The surface this antibody Fv covered on its target, a cupin from the Rhizobium/Agrobacterium group, consisted mainly of two aspartate-rich loops and the strands beside them. Nobody measured binding here: every structure and outcome below came from computational prediction.

Target sequence: MTADLKTVQLPIANNPGYDALQIVMLDSSNVSTHTVGASASTHVCHPSTDIVEIHVGGDTGILIGNGSVSTDAQMLDLPPGVHFYGLPDGLKTLVWKAIADDTVVKILEVR

Starting Fv: VH: EVKLVESGGGLVKPGGSLKLSCTASGIPISEYSMSWVRQIPEKRLEWVASISIKGDIYYPDSVKGRFTISRDNVRNILYLQMSSLRSEDTALYYCARSRIFSYWGQGTLVTVSS VL: DIVMTQAAFSNPVTLGTSASISCRSTKSVEDDDGNNYLYWYLQKPGQSPQLLIYQATRRASGVPDRFSSSGSGTDFTLRISRVEAEDVGVYYCAQGITNSYTFGGGTKLEIK

The predicted pose of the binder on its target:
């Protein structure tokens, strides 16, 4: 049985018309670890996932996109560190590849 | 703070064997590809071996069959077992993090001489 | 068996001016997606090498923006704007396109 998750809002600095930024509640059962290699691969998130918290290890980072296979030009650079993204309804697949070397990535899915 | 400290270098006769160690601190080597690179004194750098996160191993033809890279993820130590050593293997051997050699140790000197 | 060629010495430069270091490979280091597997390292006197540039154009963490690299395929150039005394050393290029790495012979940066 997974624990229920909730989102706690954080302030959105200098963004008129928005409430506080949402924070991600830690739930270890929604954490997965991946080794992202030089070839593009996919991670299919749970259909109810609204937000992902992505921890990029290593030295050089990854490229990431949403949907099916994309060219490198259509992917976003994610340097080592912590990143947050919302996932649109119906598009719960991440496409990713390592920029320069195999990279350990941890992902927390928030529903 | 990340540190890579090589040890095990020394003088060895041609045909001999030597095992180098690289003790890592500040990072778990299980989360990185790891490599050995050597520098012939006052000359070029030469890649010697790499091991990926998943355990895939790569060598140049110059050392293939004579050198073996391995690691102990529990003790956080990278190894290079060298055998059938030749005078041209004389070099300063560096432990390096990743396949792009993003961080380098201080090196340990191996001298192969009669 | 990709050979990387560099001149042994740069043209001497005055502190605070720009320097360029060239690197040439015998075969393309560019993959089908346009990624160039070309790397630059600096070895300062008495030190281990340090990574400056990876994937031809990407600066490693902590490397000042006065270091930049350009080129594609077989010809690459490292540029150092506003050369400082601490930039003295030997600059190596390397390629890694096929899980097999080769280094250039190194270019010593000279200050007038």
């Amino acid at each position: 049985m997974t624990a229920d998750l909730k989102t706690v809002q954080l302030p959105i600095a200098n963004n008129p018309g928005y409430d506080a930024l949402q924070i991600v509640m830690l739930d270890s059962s929604n954490v997965s670890t991946h080794t992202v290699g030089a070839s593009a691969s996919t991670h299919v998130c749970h259909p109810s996932t609204d937000i992902v918290e992505i921890h990029v290890g290593g030295d050089t980072g990854i490229l990431i996109g949403n949907g099916s296979v994309s060219t490198d030009a259509q992917m976003l650079d994610l340097p080592p560190g912590v990143h947050f993204y919302g996932l649109p309804d119906g598009l719960k697949t991440l496409v990713w590849k390592a920029i320069a070397d195999d990279t350990v990535v941890k992902i927390l899915e928030v529903r | 703070e990340v540190k890579l400290v090589e040890s095990g270098g020394g003088l060895v006769k041609p045909g001999g064997s030597l095992k180098l160690s690289c003790t890592a601190s500040g990072i778990p080597i299980s989360e990185y590809s790891m490599s050995w690179v050597r520098q012939i004194p006052e000359k070029r750098l030469e890649w010697v071996a790499s091991i990926s996160i998943k355990g895939d191993i790569y060598y140049p033809d110059s050392v293939k069959g004579r050198f073996t890279i391995s690691r102990d993820n529990v003790r956080n130590i990278l190894y290079l077992q060298m055998s059938s050593l030749r005078s041209e293997d004389t070099a300063l051997y560096y432990c390096a993090r990743s396949r792009i050699f993003s961080y380098w140790g201080q090196g340990t000197l191996v001298t192969v001489s009669s | 068996d990709i050979v990387m060629t560099q001149a042994a010495f740069s043209n001497p430069v005055t502190l605070g001016t720009s320097a360029s270091i060239s690197c040439r490979s015998t075969k393309s280091v560019e993959d089908d997606d346009g990624n160039n597997y070309l790397y630059w390292y600096l070895q300062k006197p008495g030190q281990s090498p340090q990574l400056l540039i990876y994937q031809a154009t990407r600066r490693a963490s902590g490397v000042p923006d006065r270091f930049s690299s350009s080129g594609s395929g077989t010809d690459f150039t490292l540029r150092i704007s506003r050369v400082e005394a601490e930039d003295v050393g030997v600059y190596y290029c390397a390629q890694g396109i096929t899980n097999s790495y080769t280094f250039g012979g190194g270019t010593k940066l000279e200050i007038k």

Binder residues carry HC or LC for heavy or light chain, and those without a prefix belong to the target. Numbering runs sequentially along each chain.

The first variant combined Y to N at HC position 32 with Y to T at LC position 54. The HC tyrosine had rested against G58, and the LC tyrosine, a framework residue, against T60 and A100. Predicted binding after these mutations was greatly reduced. The model could not place the binder reliably, perhaps because two supporting rings were gone, but neither mutation could be blamed individually.

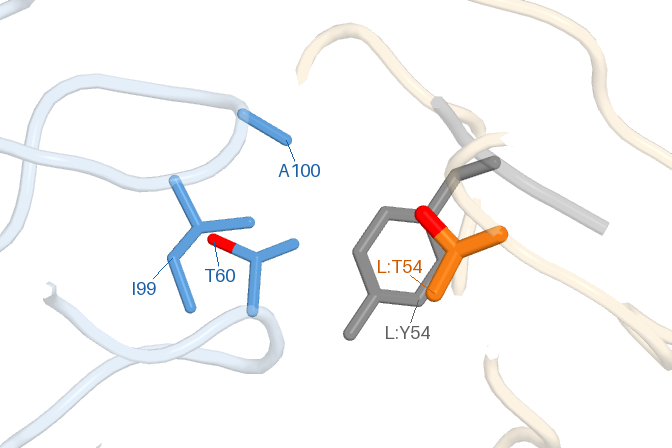
Y to T at LC position 54 beside T60, I99 and A100, with the old side chain gray, the new one orange and target residues blue. Only one of the repeated predictions is pictured each time, with dashes for its possible hydrogen bonds; a bond that most other predictions lack is treated as absent in the text.

Next came Y to R at LC position 54 alone, again replacing the ring over T60 and A100. With this introduced, binding was predicted to stay about the same, so the starting design remained the baseline. The arginine hydrogen-bonded to the T60 backbone, while LC Q55 and LC R58 lost their hold around I99 and HC contacts with D59 grew. These changes may have cancelled out.

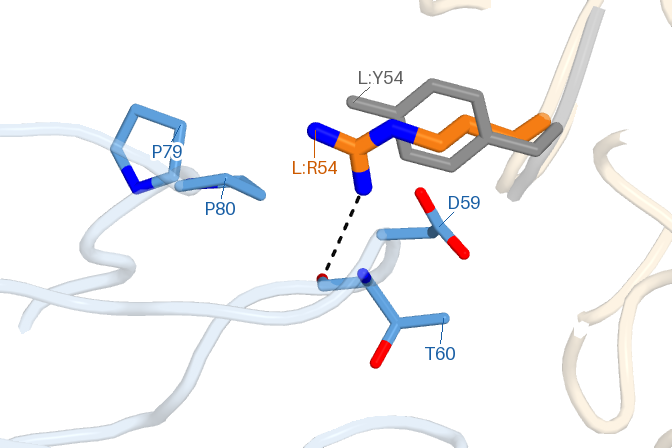
Y to R at LC position 54 with D59, T60, P79 and P80, the old binder overlaid on the new pose.

Y to N at HC position 58 changed a CDR-H2 residue with no lasting target contact. The result was a tighter predicted binder, which became the baseline. The asparagine did not engage the target either, but HC R99 gained a salt bridge to D102 and HC I100 left T60. Any benefit was presumably indirect.

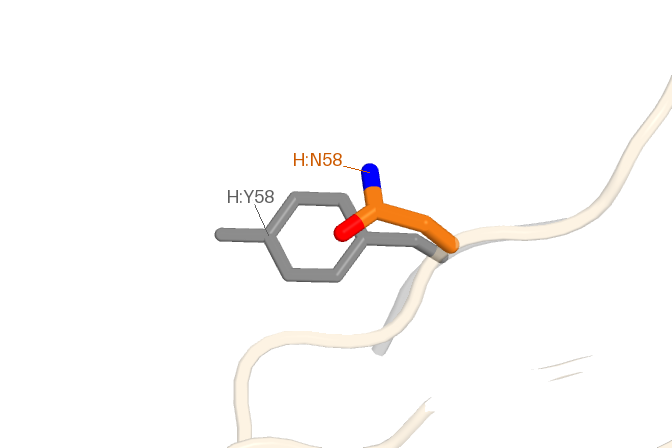
Y to N at HC position 58, with no target residue near enough to draw.

R to T at LC position 58 replaced an arginine that paired with D77 and leaned on I99. The calculations indicated that this disfavored complex formation. Threonine kept neither contact, probably because it is short and has no positive charge to offer the aspartate.

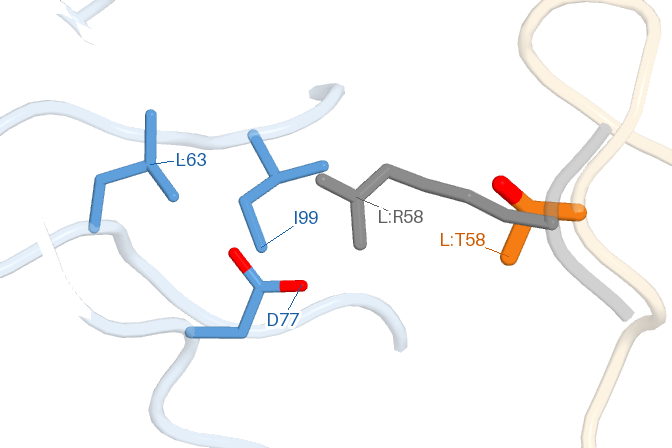
R to T at LC position 58, shown with L63, D77 and I99.

S to R at HC position 33 came with Y to W at LC position 37. The serine had hydrogen-bonded to D101, and the tyrosine had no consistent partner on the target. The modelled binder held the target about as firmly, and neither mutation was kept. HC R33 formed a salt bridge with D101 and LC W37 reached A100, but HC R99 lost its bridges to D101 and D102, and HC I100 left A100. The new side chains seemed largely to take over existing jobs.

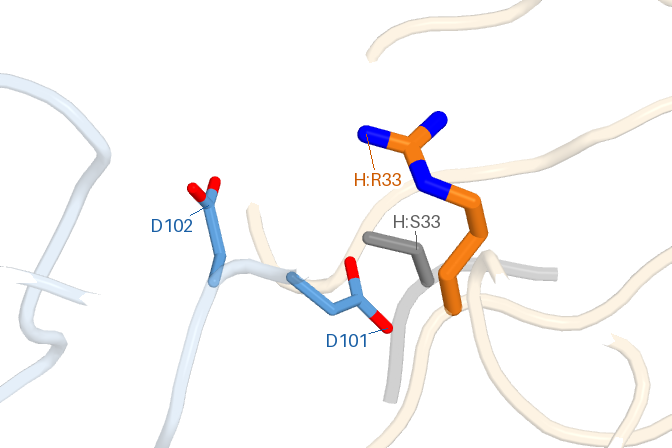
S to R at HC position 33, shown with D101 and D102.

Y to Q at LC position 54 replaced a ring that, in this baseline, covered T60 and A100 and hydrogen-bonded to the T60 backbone. This variant was expected to bind far more weakly. Glutamine retained only the packing against T60, and LC Q55 also lost A100. Tyrosine and arginine both have long reach and a broad, flat group, which glutamine may have been too small to imitate.

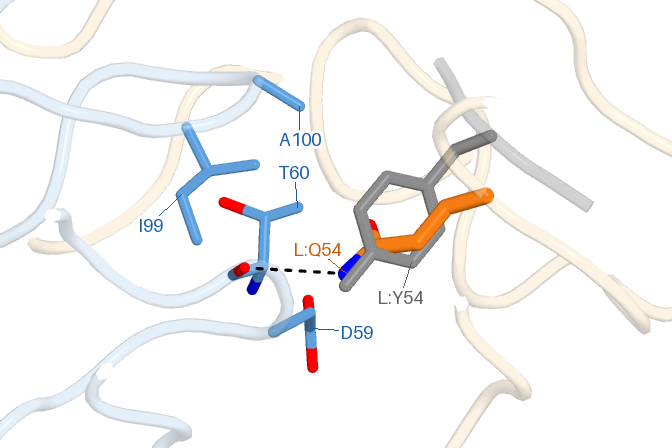
Y to Q at LC position 54 among D59, T60, I99 and A100.

K to Y at HC position 54 altered a CDR-H2 residue lying against T35. Computed binding after this mutation was reduced. The tyrosine still touched T35 and added a hydrogen bond to its backbone, but HC E31 left V104 and HC R99 lost both salt bridges. Those losses, or the removal of a positive charge near an acidic loop, may have outweighed the local gain.

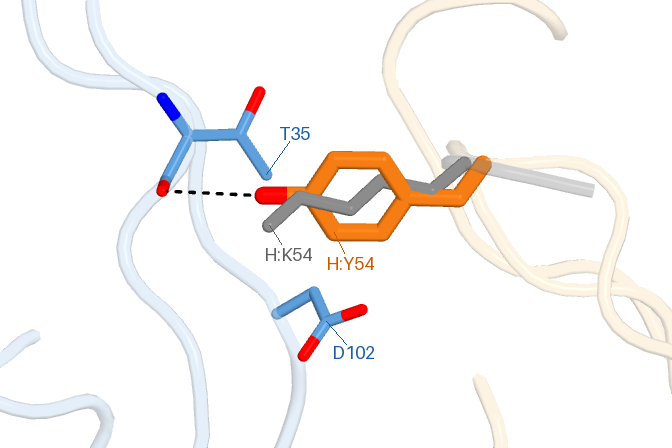
K to Y at HC position 54, shown with T35 and D102.

S to D at HC position 33 replaced the hydroxyl that bonded to D101. With aspartate introduced, predicted binding stayed about the same, and the baseline stood. HC D33 touched D102 and hydrogen-bonded to its backbone, but also brought negative charge close to D101 and D102. Repulsion plausibly offset the added contacts.

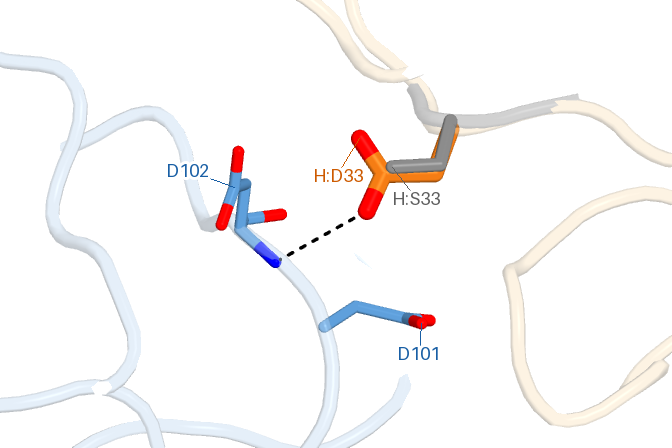
S to D at HC position 33 next to D101 and D102.

S to R at HC position 33 then appeared with S to G at HC position 98. The first serine bonded to D101, while the second, in CDR-H3, only grazed D59 and D101. This pair gave a tighter predicted binder and was carried forward. HC R33 had no persistent target contact this time, and HC G98 merely brushed D101. HC I53 gained V104 and HC I100 regained T60, although HC R99 lost its salt bridges and HC K54 left T35. Glycine may have let the loop settle differently, but it was never tested alone, so the credit belonged to the pair.

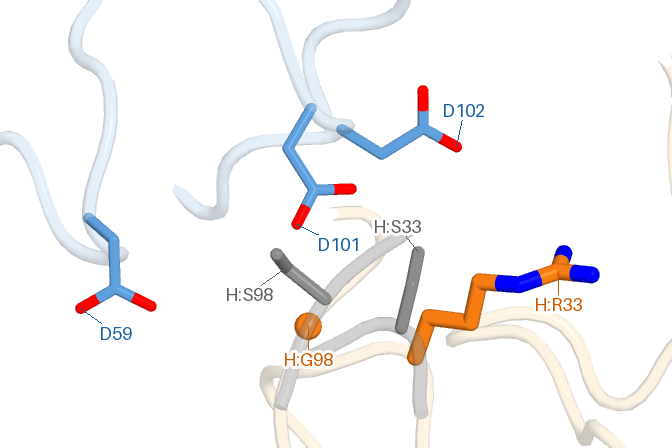
S to R at HC position 33 and S to G at HC position 98, with D59, D101 and D102.

Y to S at HC position 32 was combined with R to E at HC position 99. The tyrosine had sat on G58, and the arginine lay against D101, bonding to it through its own backbone. With both mutations, the modelled binder held the target far less firmly. The pose shifted, HC S32 lost G58, and HC S102 came away from D59. HC E99 kept the backbone bond but sat close to D101 and D102. Charge repulsion and the missing ring could each have contributed.

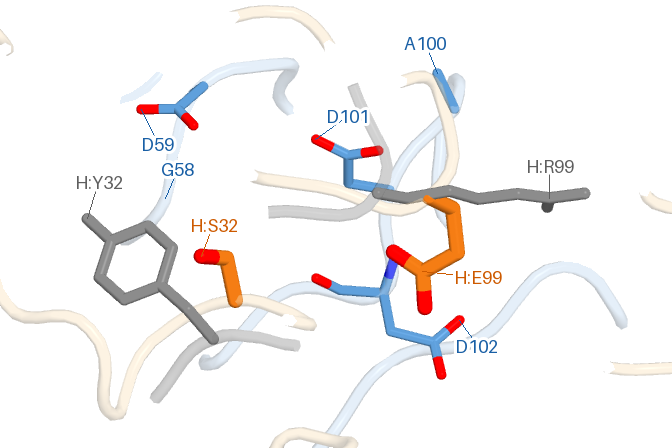
R to E at HC position 99 and Y to S at HC position 32, with G58, D59, A100, D101 and D102.

P to T at HC position 28 changed a CDR-H1 residue without a regular target contact. The variant was expected to bind on par with the baseline and was not kept. Threonine also stayed off the target, which probably explained the indifference, though HC K54 returned to T35.

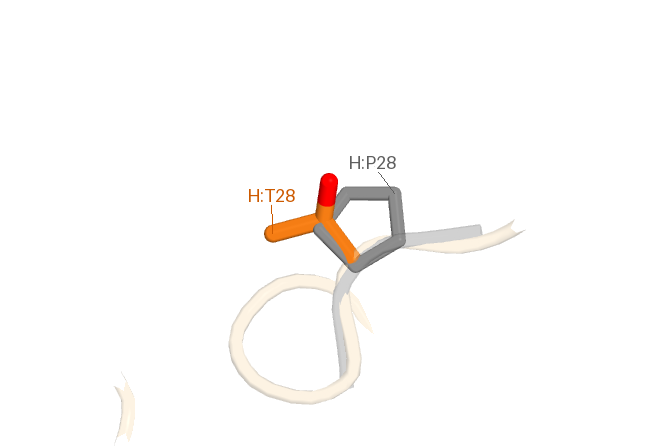
P to T at HC position 28, with no target residue within drawing range.

E to D at HC position 31 shortened a side chain resting on V104. Predicted binding afterward was essentially unchanged, and glutamate stayed. Aspartate made the same contact, suggesting that the exact length mattered little.

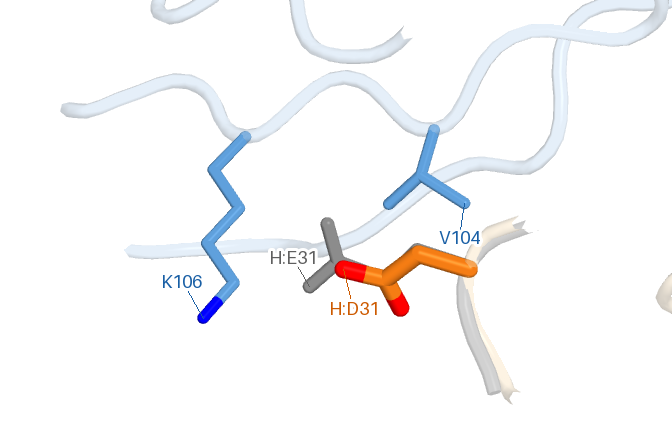
E to D at HC position 31 beside V104 and K106.

E to R at HC position 31 and Y to F at HC position 32 changed the residues touching V104 and G58, respectively. When both were introduced, binding was predicted to weaken. Phenylalanine still lay against G58, whereas arginine only skimmed V104. The looser V104 contact was a possible cause, but the charge reversal and the lost hydroxyl could not be excluded.

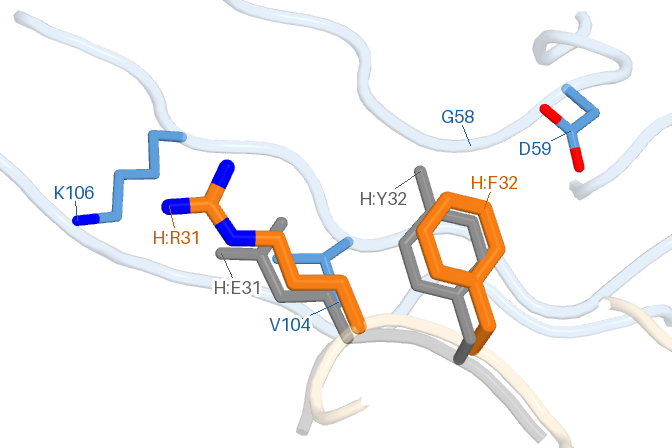
Y to F at HC position 32 and E to R at HC position 31, with G58, D59, V104 and K106.

Y to S at HC position 103 removed a ring that had only glanced off D59. The resulting binder was computed to be about as tight as the baseline, which was retained. Serine made no lasting contact, so the ring had probably contributed little.

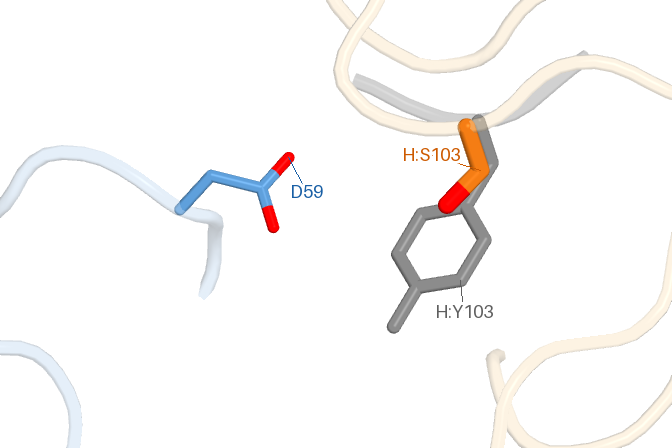
Y to S at HC position 103, shown with D59.

Y to P at LC position 54 again exchanged the tyrosine covering T60 and A100. The calculations indicated that this strongly disfavored complex formation. Proline did not engage the target, and neighboring LC Q55 lost I99 and A100. New salt bridges from HC R33 to D101 and HC K54 to D102 apparently could not compensate for losing the large side chain.

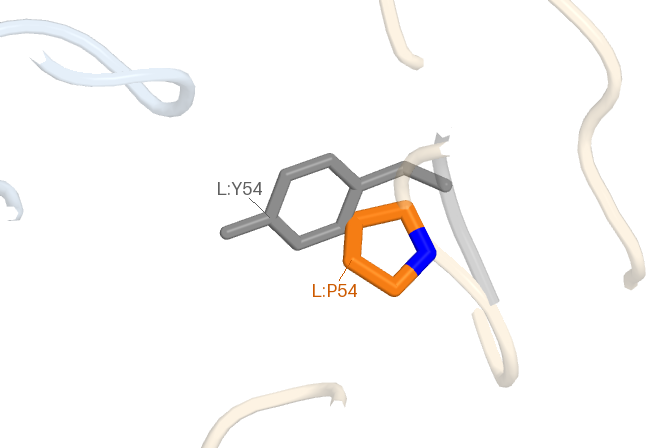
Y to P at LC position 54, the old binder overlaid on the new pose, with no target residue close enough to show.

G to D at LC position 96 added a side chain at a CDR-L3 site with no stable target contact. With it, the modelled binder held the target more firmly, and the mutation was kept. The aspartate also stayed off the target, and the contacts did not explain the gain.

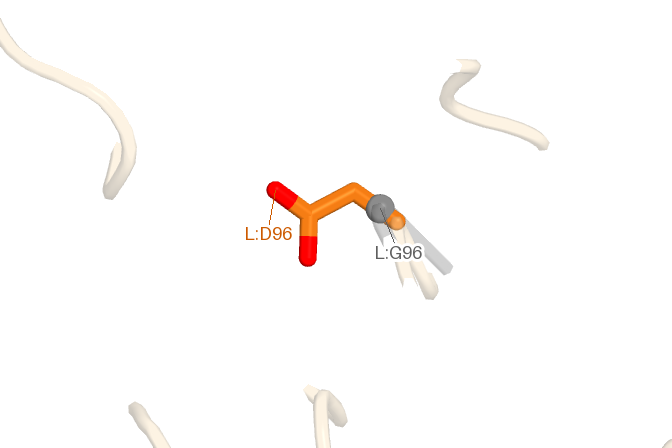
G to D at LC position 96, with no target residue near enough to appear.

That variant was the best overall, carrying Y to N at HC position 58, S to R at HC position 33, S to G at HC position 98 and G to D at LC position 96. Its predicted binding was far better than that of the starting design, with moderate confidence in the modelled interface.

Final Fv: VH: EVKLVESGGGLVKPGGSLKLSCTASGIPISEYRMSWVRQIPEKRLEWVASISIKGDINYPDSVKGRFTISRDNVRNILYLQMSSLRSEDTALYYCARGRIFSYWGQGTLVTVSS VL: DIVMTQAAFSNPVTLGTSASISCRSTKSVEDDDGNNYLYWYLQKPGQSPQLLIYQATRRASGVPDRFSSSGSGTDFTLRISRVEAEDVGVYYCAQDITNSYTFGGGTKLEIK

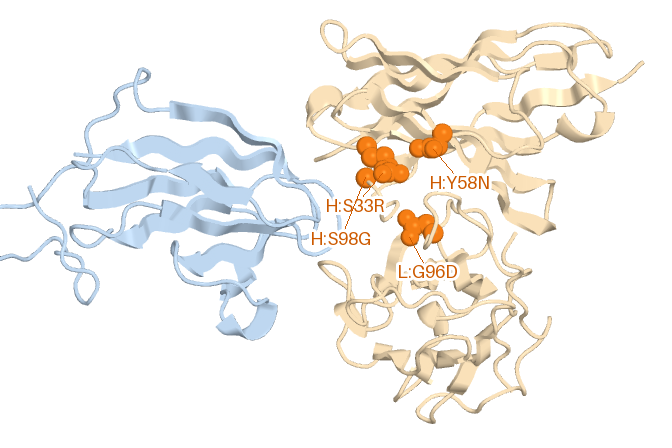
The whole final complex, with the target pale blue, the binder pale orange and side chains differing from the start as orange spheres.

Taken together, the predictions favored a large side chain at LC position 54 beside T60, with tyrosine and arginine performing comparably, and arginine over threonine at LC position 58 near I99 and D77. They were consistent with keeping an acidic residue at HC position 31 against V104, tyrosine at HC position 32 over G58 (only ever changed in pairs) and lysine at HC position 54 by T35. The final interface also used HC R97 and HC S102 at D59, HC R99 at D101, LC Q55 at the I99 backbone, and nonpolar packing from HC I53 and HC I100, though none of these was mutated alone.

The predictions argued against glutamine or proline at LC position 54 and tyrosine at HC position 54. Less certainly, they disfavored threonine at LC position 54, small residues at HC position 32 and an acid at HC position 99. Extra salt bridges to this acidic surface did not reliably help. What the predictions favored was keeping the contacting side chains and varying the loop residues around them.